# Side-chain changes in a nanobody against an FHA domain-containing protein

The target is an FHA domain-containing protein from a Verrucomicrobiota bacterium.

Target sequence: MAAMSSPGGGQNTGSVDFGSKSDLRPSAPKNARLELVVEGKAFICRDGTIIGLESDLAPEVFKQVPGLEVRHALLGIEQGDWFILTPRNVARPLRLDGVTLPRGERRPLDKVRHHVEFDALRLGLRLSPR

Starting nanobody, numbered sequentially along the chain: QVQLVESGGGLVQPGRSLRLSCAASGYTISGFGMAWYRQAPGKQRELVASIFSSGSANYADSVKGRFTISRDNGKNTVYLQMNSLKPEDTAVYYCNVAGRGYWGQGTQVTVSS

Predicted complex (target, then binder):
């Protein structure tokens, strides 16, 4: 009866550890729309979107990042599920949600939001229903 | 006009400490990641430490446990505390605003007996 006294009433995540927040994220929908968020601006991704010096998205930002490679990562979709892939020749892979990506492996983007990091650059990845 | 000014470098003996500052003017850094890079003569510029707008920090393996990056957004300034300095830390240290072409002129750190 009184068990409902503050189930969602706690201060949520404004000042808490981001790692705890990532554990609570909803799963990405099948066939999601993927957006890359760069300095607060969202760009719609398509299968084969590149993060790197050759990116069509926000090129003015990426061209200013020391050590970023021409094709630093690939965002792709397979059977309705988005993934990020780091080419095998990349010297310093991106971090996905704080974890360094392995080279040559597709890693799923299985939550409604992620972030990728390189040095001091942090980008958002947002997944939403089409 | 954007300006980043590094300071706090110098000549020190191994094992000593230095604190670098990067003061920004003409640009508010609070919403951006900030980084320290270093470049020794004849070598490529390399990341030393970075700090996100949230305050989370990352470090090159060669400096982990010895260096600490911090920011004071109220003073529009980023710091690098460098403890247990080694000769291989000798370089010009630069600060940079993530995703922007803003660099300071650098400050020389020399660690020598």
């Amino acid at each position: 009866m009184a068990a409902m006294s503050s189930p969602g009433g706690g201060q949520n995540t404004g000042s808490v550890d981001f790692g705890s927040k990532s554990d609570l994220r909803p799963s990405a929908p099948k066939n999601a729309r993927l957006e890359l968020v760069v300095e607060g601006k969202a760009f719609i991704c398509r299968d084969g979107t590149i993060i790197g010096l050759e990116s069509d998205l926000a090129p003015e930002v990426f061209k200013q990042v020391p050590g970023l490679e021409v094709r630093h990562a690939l965002l792709g979709i397979e059977q309705g599920d988005w993934f990020i892939l780091t080419p095998r020749n990349v010297a310093r892979p991106l971090r996905l949600d704080g974890v360094t990506l392995p080279r040559g492996e597709r890693r799923p983007l299985d939550k409604v939001r992620h972030h990728v990091e390189f040095d001091a650059l942090r980008l958002g990845l947002r997944l939403s229903p089409r | 006009q954007v300006q980043l000014v590094e300071s706090g470098g110098g000549l020190v003996q191994p094992g000593r400490s230095l604190r670098l500052s990067c003061a920004a003017s003409g640009y508010t850094i609070s919403g951006f990641g900030m980084a320290w890079y270093r470049q020794a003569p004849g070598k490529q510029r390399e990341l030393v430490a970075s700090i996100f707008s949230s305050g989370s920090a990352n470090y090159a393996d060669s400096v982990k446990g010895r260096f600490t990056i911090s920011r004071d957004n109220g003073k529009n300034t980023v710091y690098l505390q460098m403890n247990s300095l080694k000769p291989e830390d000798t370089a010009v240290y630069y600060c940079n605003v993530a995703g922007r072409g803003y660099w300071g002129q650098g400050t020389q750190v020399t660690v020598s007996s």

All structures and effects on binding described here are computed, not measured.

## Step 1: Isoleucine in place of Ser50

The binder's Ser50, in CDR2, hydrogen-bonds to the backbone of target Asp119 and rests against that residue and Ala120. Applied to this binder, isoleucine in its place is predicted to be highly detrimental to binding, and the starting design remains the incumbent.

The variant cannot be placed reliably on the target. A bulky, branched side chain probably does not fit so close to the target's loop.

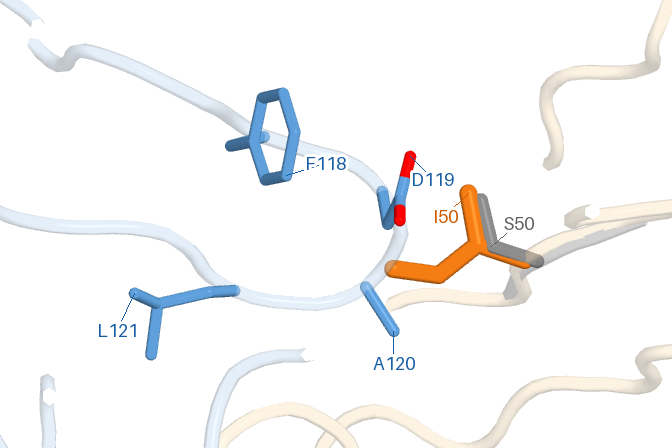
Isoleucine (orange) in place of Ser50 (gray), overlaid on the earlier pose, with target residues Phe118 to Leu121 in blue. Dashes in these pictures mark polar contacts in a single prediction; the discussion ignores those that don't recur across predictions.

## Step 2: Aspartate in place of Ser54

Ser54, also in CDR2, only grazes Arg122 on a target strand. If aspartate is introduced here, binding is expected to improve, and this variant becomes the incumbent.

Asp54 forms a salt bridge with Arg122. The gain likely comes from turning a marginal contact into a pairing of opposite charges.

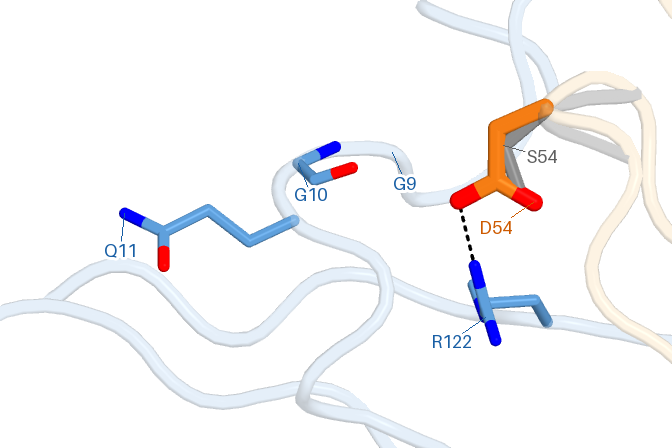
Aspartate in place of Ser54, with the old binder overlaid on the new pose, near target Arg122 and Gly9 to Gln11.

## Step 3: Leucine in place of Phe52

Phe52 of CDR2 lies against target Glu117, Ala120 and Arg122. With leucine in its place, the modelled binder appears to bind less tightly, so phenylalanine stays.

Leucine reaches the same residues, so no lost partner explains the result. A broad, flat ring may cover this surface better than a smaller, branched group.

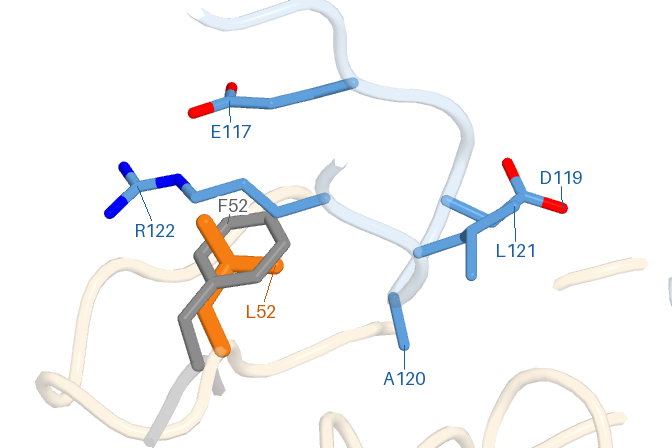
Leucine in place of Phe52, beside target Glu117, Ala120 and Arg122.

## Step 4: Glutamine in place of Asp54

Glutamine replaces the binder's Asp54, the salt-bridge partner of target Arg122. The predicted call is worse binding, and the incumbent keeps aspartate.

Gln54 still hydrogen-bonds to Arg122, but a neutral amide presumably attracts the positive guanidinium group less than a carboxylate does.

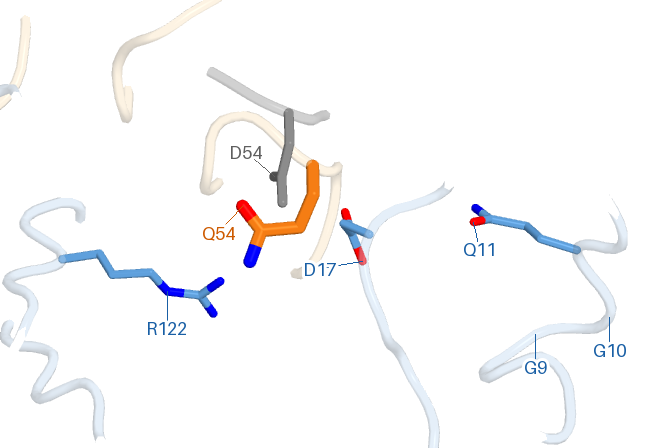
Glutamine in place of Asp54, with target Arg122, Gln11 and Asp17.

## Step 5: Glutamate in place of Gly101

Gly101, in CDR3, hydrogen-bonds through its backbone to Gln64 on a target helix. The glutamate variant is predicted to leave the binder far less able to bind, and is set aside.

Glu101 leans on Gln64 without that bond, and the binder shifts. Its Asn58 gains a hydrogen bond to target Glu117, while its Tyr37 parts from target Pro66. Making room for a side chain seems to disturb the wider fit.

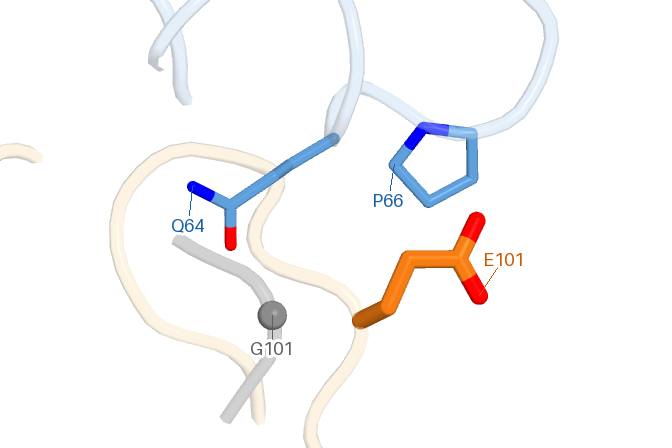
Glutamate in place of Gly101, with target Gln64 and Pro66.

## Step 6: Aspartate in place of Phe52

Aspartate replaces the binder's ring that covers target Glu117, Ala120 and Arg122. Benchmarked against the incumbent, the variant ranks far lower for predicted binding, and Phe52 is retained.

No dependable binding arrangement emerges. Although aspartate could in principle pair with Arg122, it gives up a large nonpolar surface and may be repelled by Glu117.

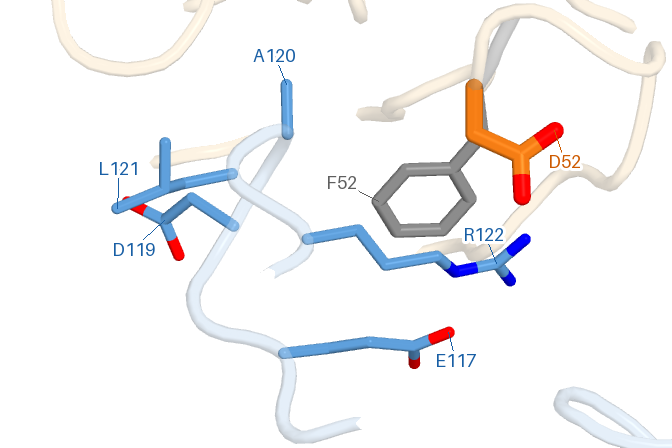
Aspartate in place of Phe52, overlaid on the earlier pose, with target Glu117, Ala120 and Arg122.

## Step 7: Valine in place of Gly33

Gly33 of CDR1 makes only faint contact with target Ala120. Valine here is predicted to be strongly detrimental to binding, so the incumbent stands.

Val33 presses on Ala120 and the binder moves. Its Tyr37 loses a hydrogen bond to target Asp119, and its Phe52 and Ala98 lose contact with target Glu117 and Leu121, respectively. The added bulk probably acts as a wedge.

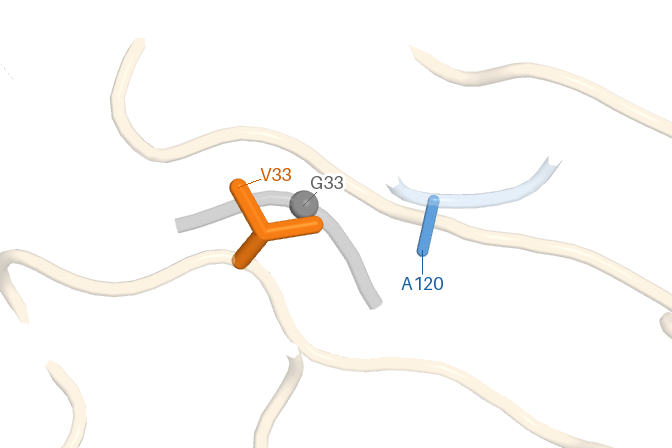
Valine in place of Gly33, next to target Ala120.

## Step 8: Histidine in place of Gly101

The binder's Gly101 holds target Gln64 by a backbone hydrogen bond. If histidine is introduced, binding is expected to weaken greatly, so glycine stays.

His101 keeps the bond and also lies against Gln64, yet the pose again shifts. This suggests that preserving the bond is not enough when a side chain must also be accommodated.

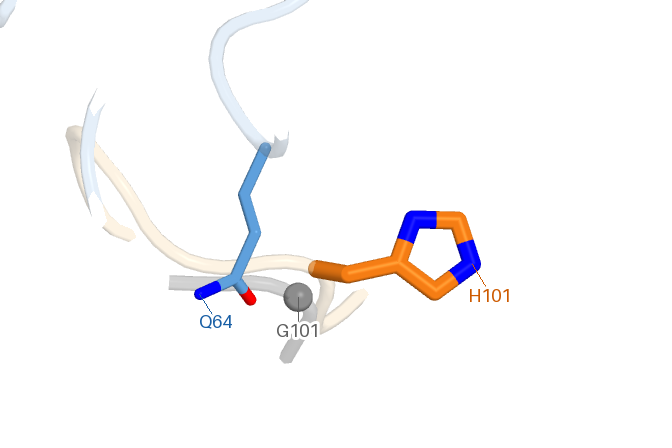
Histidine in place of Gly101, beside target Gln64.

## Step 9: Serine in place of Gly99

Gly99 of CDR3 brushes target Glu39, Glu60, Val61, Gln64, Val65 and Leu121. With serine here, the modelled binder appears to bind about as tightly, and the incumbent is unchanged.

Ser99 hydrogen-bonds to Glu39 and meets Val61. Elsewhere, binder Asn58 gains a hydrogen bond to target Glu117, but binder Ala98 leaves Leu121. These gains and losses may roughly cancel, since polar groups must give up water to bond with each other.

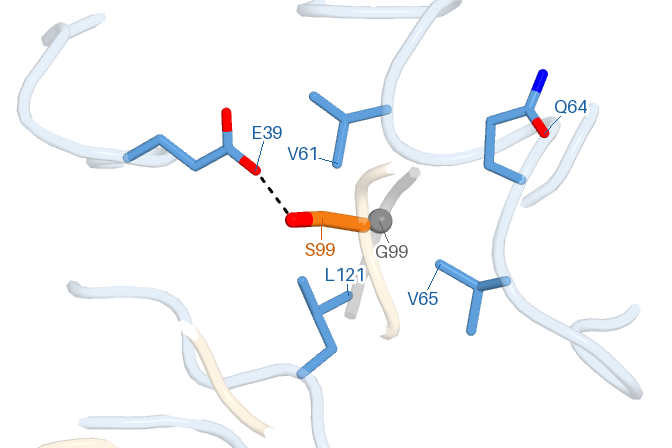
Serine in place of Gly99, among target Glu39, Val61, Gln64, Val65 and Leu121.

## Step 10: Alanine in place of Ser50

In the incumbent, Ser50 hydrogen-bonds to the backbone of target Asp119 and touches Ala120. For alanine in its place, the predicted call is better binding. The new incumbent carries both Ala50 and Asp54.

Ala50 sits against Asp119 and Ala120 with no hydrogen bond. A methyl group may suit this close fit because the serine's bond did not repay the cost of burying a hydroxyl.

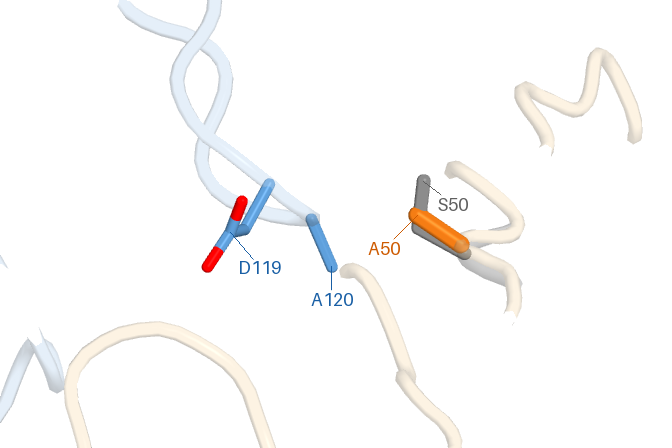
Alanine in place of Ser50, with target Asp119 and Ala120.

## Step 11: Isoleucine in place of Ala35

Ala35 of CDR1 lies just within reach of target Ala120. The isoleucine variant is predicted to leave the binder much less able to bind, and is not carried forward.

Its position on the target is uncertain. A plausible reading is that the light contact of alanine leaves too little space for anything as large as isoleucine.

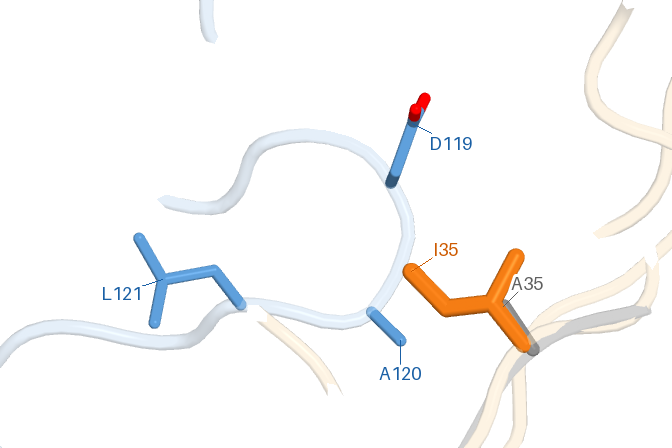
Isoleucine in place of Ala35, overlaid on the earlier pose, with target Asp119, Ala120 and Leu121.

## Step 12: Leucine in place of Ala50

Leucine replaces the binder's Ala50, which nestles against target Asp119 and Ala120. Compared with the incumbent, the variant ranks far lower for computed binding, so alanine stays.

As with isoleucine here, no trustworthy pose is found. The advantage of alanine thus seems to depend on small size as well as nonpolar character.

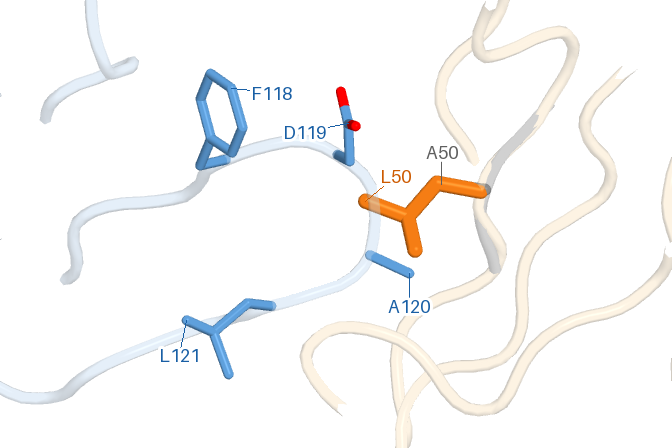
Leucine in place of Ala50, overlaid on the earlier pose, with target Phe118 to Leu121.

## Step 13: Valine in place of Gly99

The binder's Gly99 lightly touches target Glu39, Val61, Leu121 and their neighbours. Applied to the incumbent, valine here is predicted to be detrimental to binding, and is not kept.

Val99 packs against all three, and binder Asn58 gains a hydrogen bond to the backbone of target Asp119. However, binder Tyr37 loses its bond to Asp119, while binder Phe32 and Ala98 part from Glu39 and Leu121, respectively. The new contacts apparently displace more useful ones.

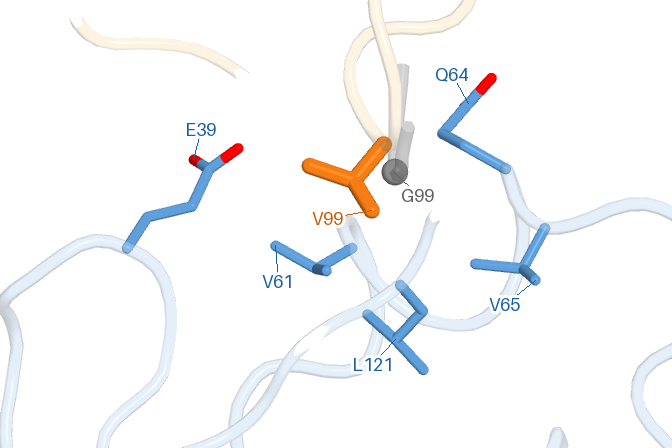
Valine in place of Gly99, with target Glu39, Val61 and Leu121.

## Step 14: Serine in place of Asp54

This change restores the original serine where the binder's Asp54 pairs with target Arg122. If it is introduced, binding is expected to weaken sharply, so Asp54 stays.

Ser54 scarcely reaches Arg122, and binder Ala98 loses contact with target Leu121. The reversal supports the inference that the salt bridge matters, now with Ala50 present too.

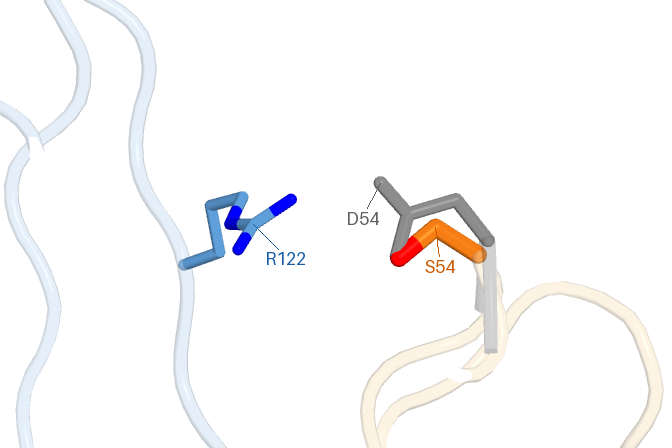
Serine in place of Asp54, beside target Arg122.

## Step 15: Isoleucine in place of Gly99

The binder's Gly99 skims the target around Glu39, Val61 and Leu121. With isoleucine here, the modelled binder appears to bind far less tightly, and glycine is retained.

Ile99 contacts those residues, with the same gain and losses elsewhere as valine. The contacts alone do not explain the steeper fall, but the trend from serine through valine to isoleucine suggests growing crowding.

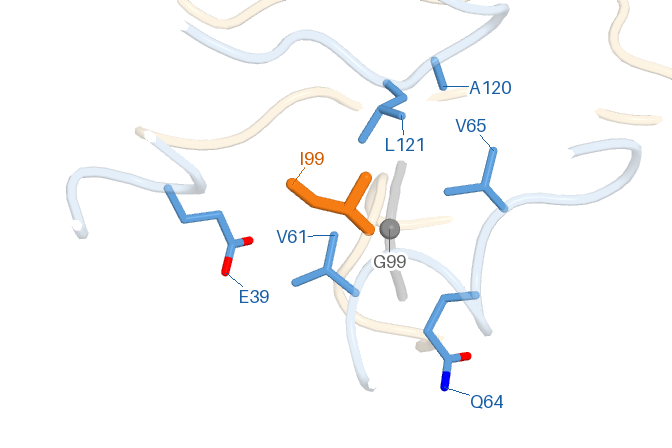
Isoleucine in place of Gly99, with target Glu39, Val61, Ala120 and Leu121.

## Step 16: Glycine in place of Asn96

Asn96 of CDR3 makes a glancing contact with target Pro66. For glycine in its place, the predicted call is much worse binding, and the incumbent stands.

Gly96 has no consistent contact with the target. Binder Tyr37 also loses Pro66, and binder Ala98 loses target Leu121. Asparagine may support these neighbours, or glycine may leave the loop too flexible.

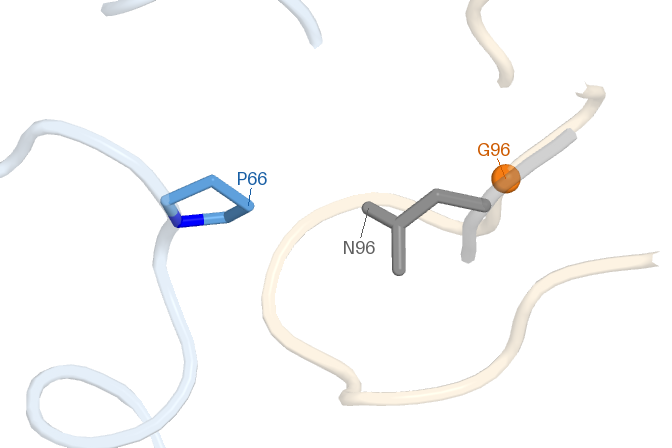
Glycine in place of Asn96, near target Pro66.

## Step 17: Aspartate in place of Gly101

Aspartate replaces the binder's Gly101, whose backbone bonds to target Gln64. The variant is predicted to leave the binder far less able to bind, and is dropped.

Asp101 loses the bond and hardly meets Gln64. Since histidine also fares poorly, negative charge is unlikely to be the whole cause. The position probably needs glycine's small size or backbone freedom.

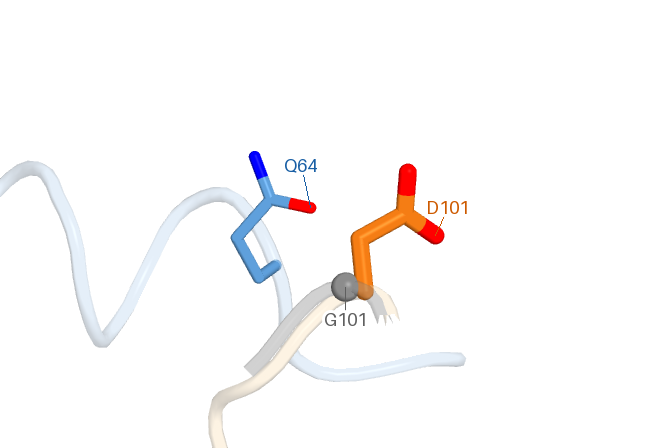
Aspartate in place of Gly101, beside target Gln64.

## The final design: alanine in place of Ser50, aspartate in place of Ser54

The best design carries these two changes. It ranks far above the starting nanobody for predicted binding, and its interface is modelled with confidence.

Final sequence: QVQLVESGGGLVQPGRSLRLSCAASGYTISGFGMAWYRQAPGKQRELVAAIFSDGSANYADSVKGRFTISRDNGKNTVYLQMNSLKPEDTAVYYCNVAGRGYWGQGTQVTVSS

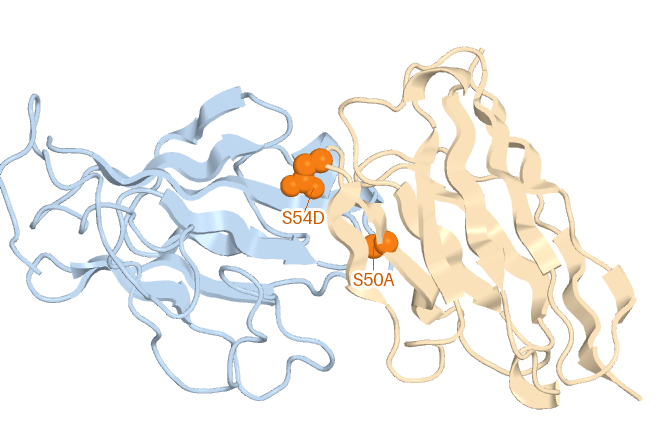
The final complex, with the target pale blue, the binder pale orange, and the binder's Ala50 and Asp54 side chains as orange spheres.

## What this target wants from a binder

The predictions favor a close fit around the target's Asp119–Ala120 loop. On the binder, Tyr37 hydrogen-bonds to Asp119, Leu47 lies against it, Ala50 meets both loop residues, and Ala98 touches Ala120 and Leu121. Small residues are preferred here: alanine at binder positions 35 and 50, and glycine at 33.

Along the adjoining target strands, they favor an aromatic ring at binder position 52 and a negative charge at 54, facing target Arg122. Binder Ser56 also hydrogen-bonds to Arg122, and binder Asn58 to target Arg95 and Glu117.

In CDR3, they favor asparagine at 96, glycine or serine at 99, and glycine at 101, bonded through its backbone to target Gln64. Binder Arg100 forms a salt bridge with target Glu39, which binder Phe32 also touches, while binder Tyr37 and Trp103 rest on target Pro66. For positions never varied, the evidence is the modelled contacts alone.

The changes to avoid, by these predictions, are added bulk at binder positions 33, 35, 50, 99 and 101, and loss of the ring at 52, the charge at 54 or the side chain at 96. A new contact seems most useful when it leaves the surrounding fit intact.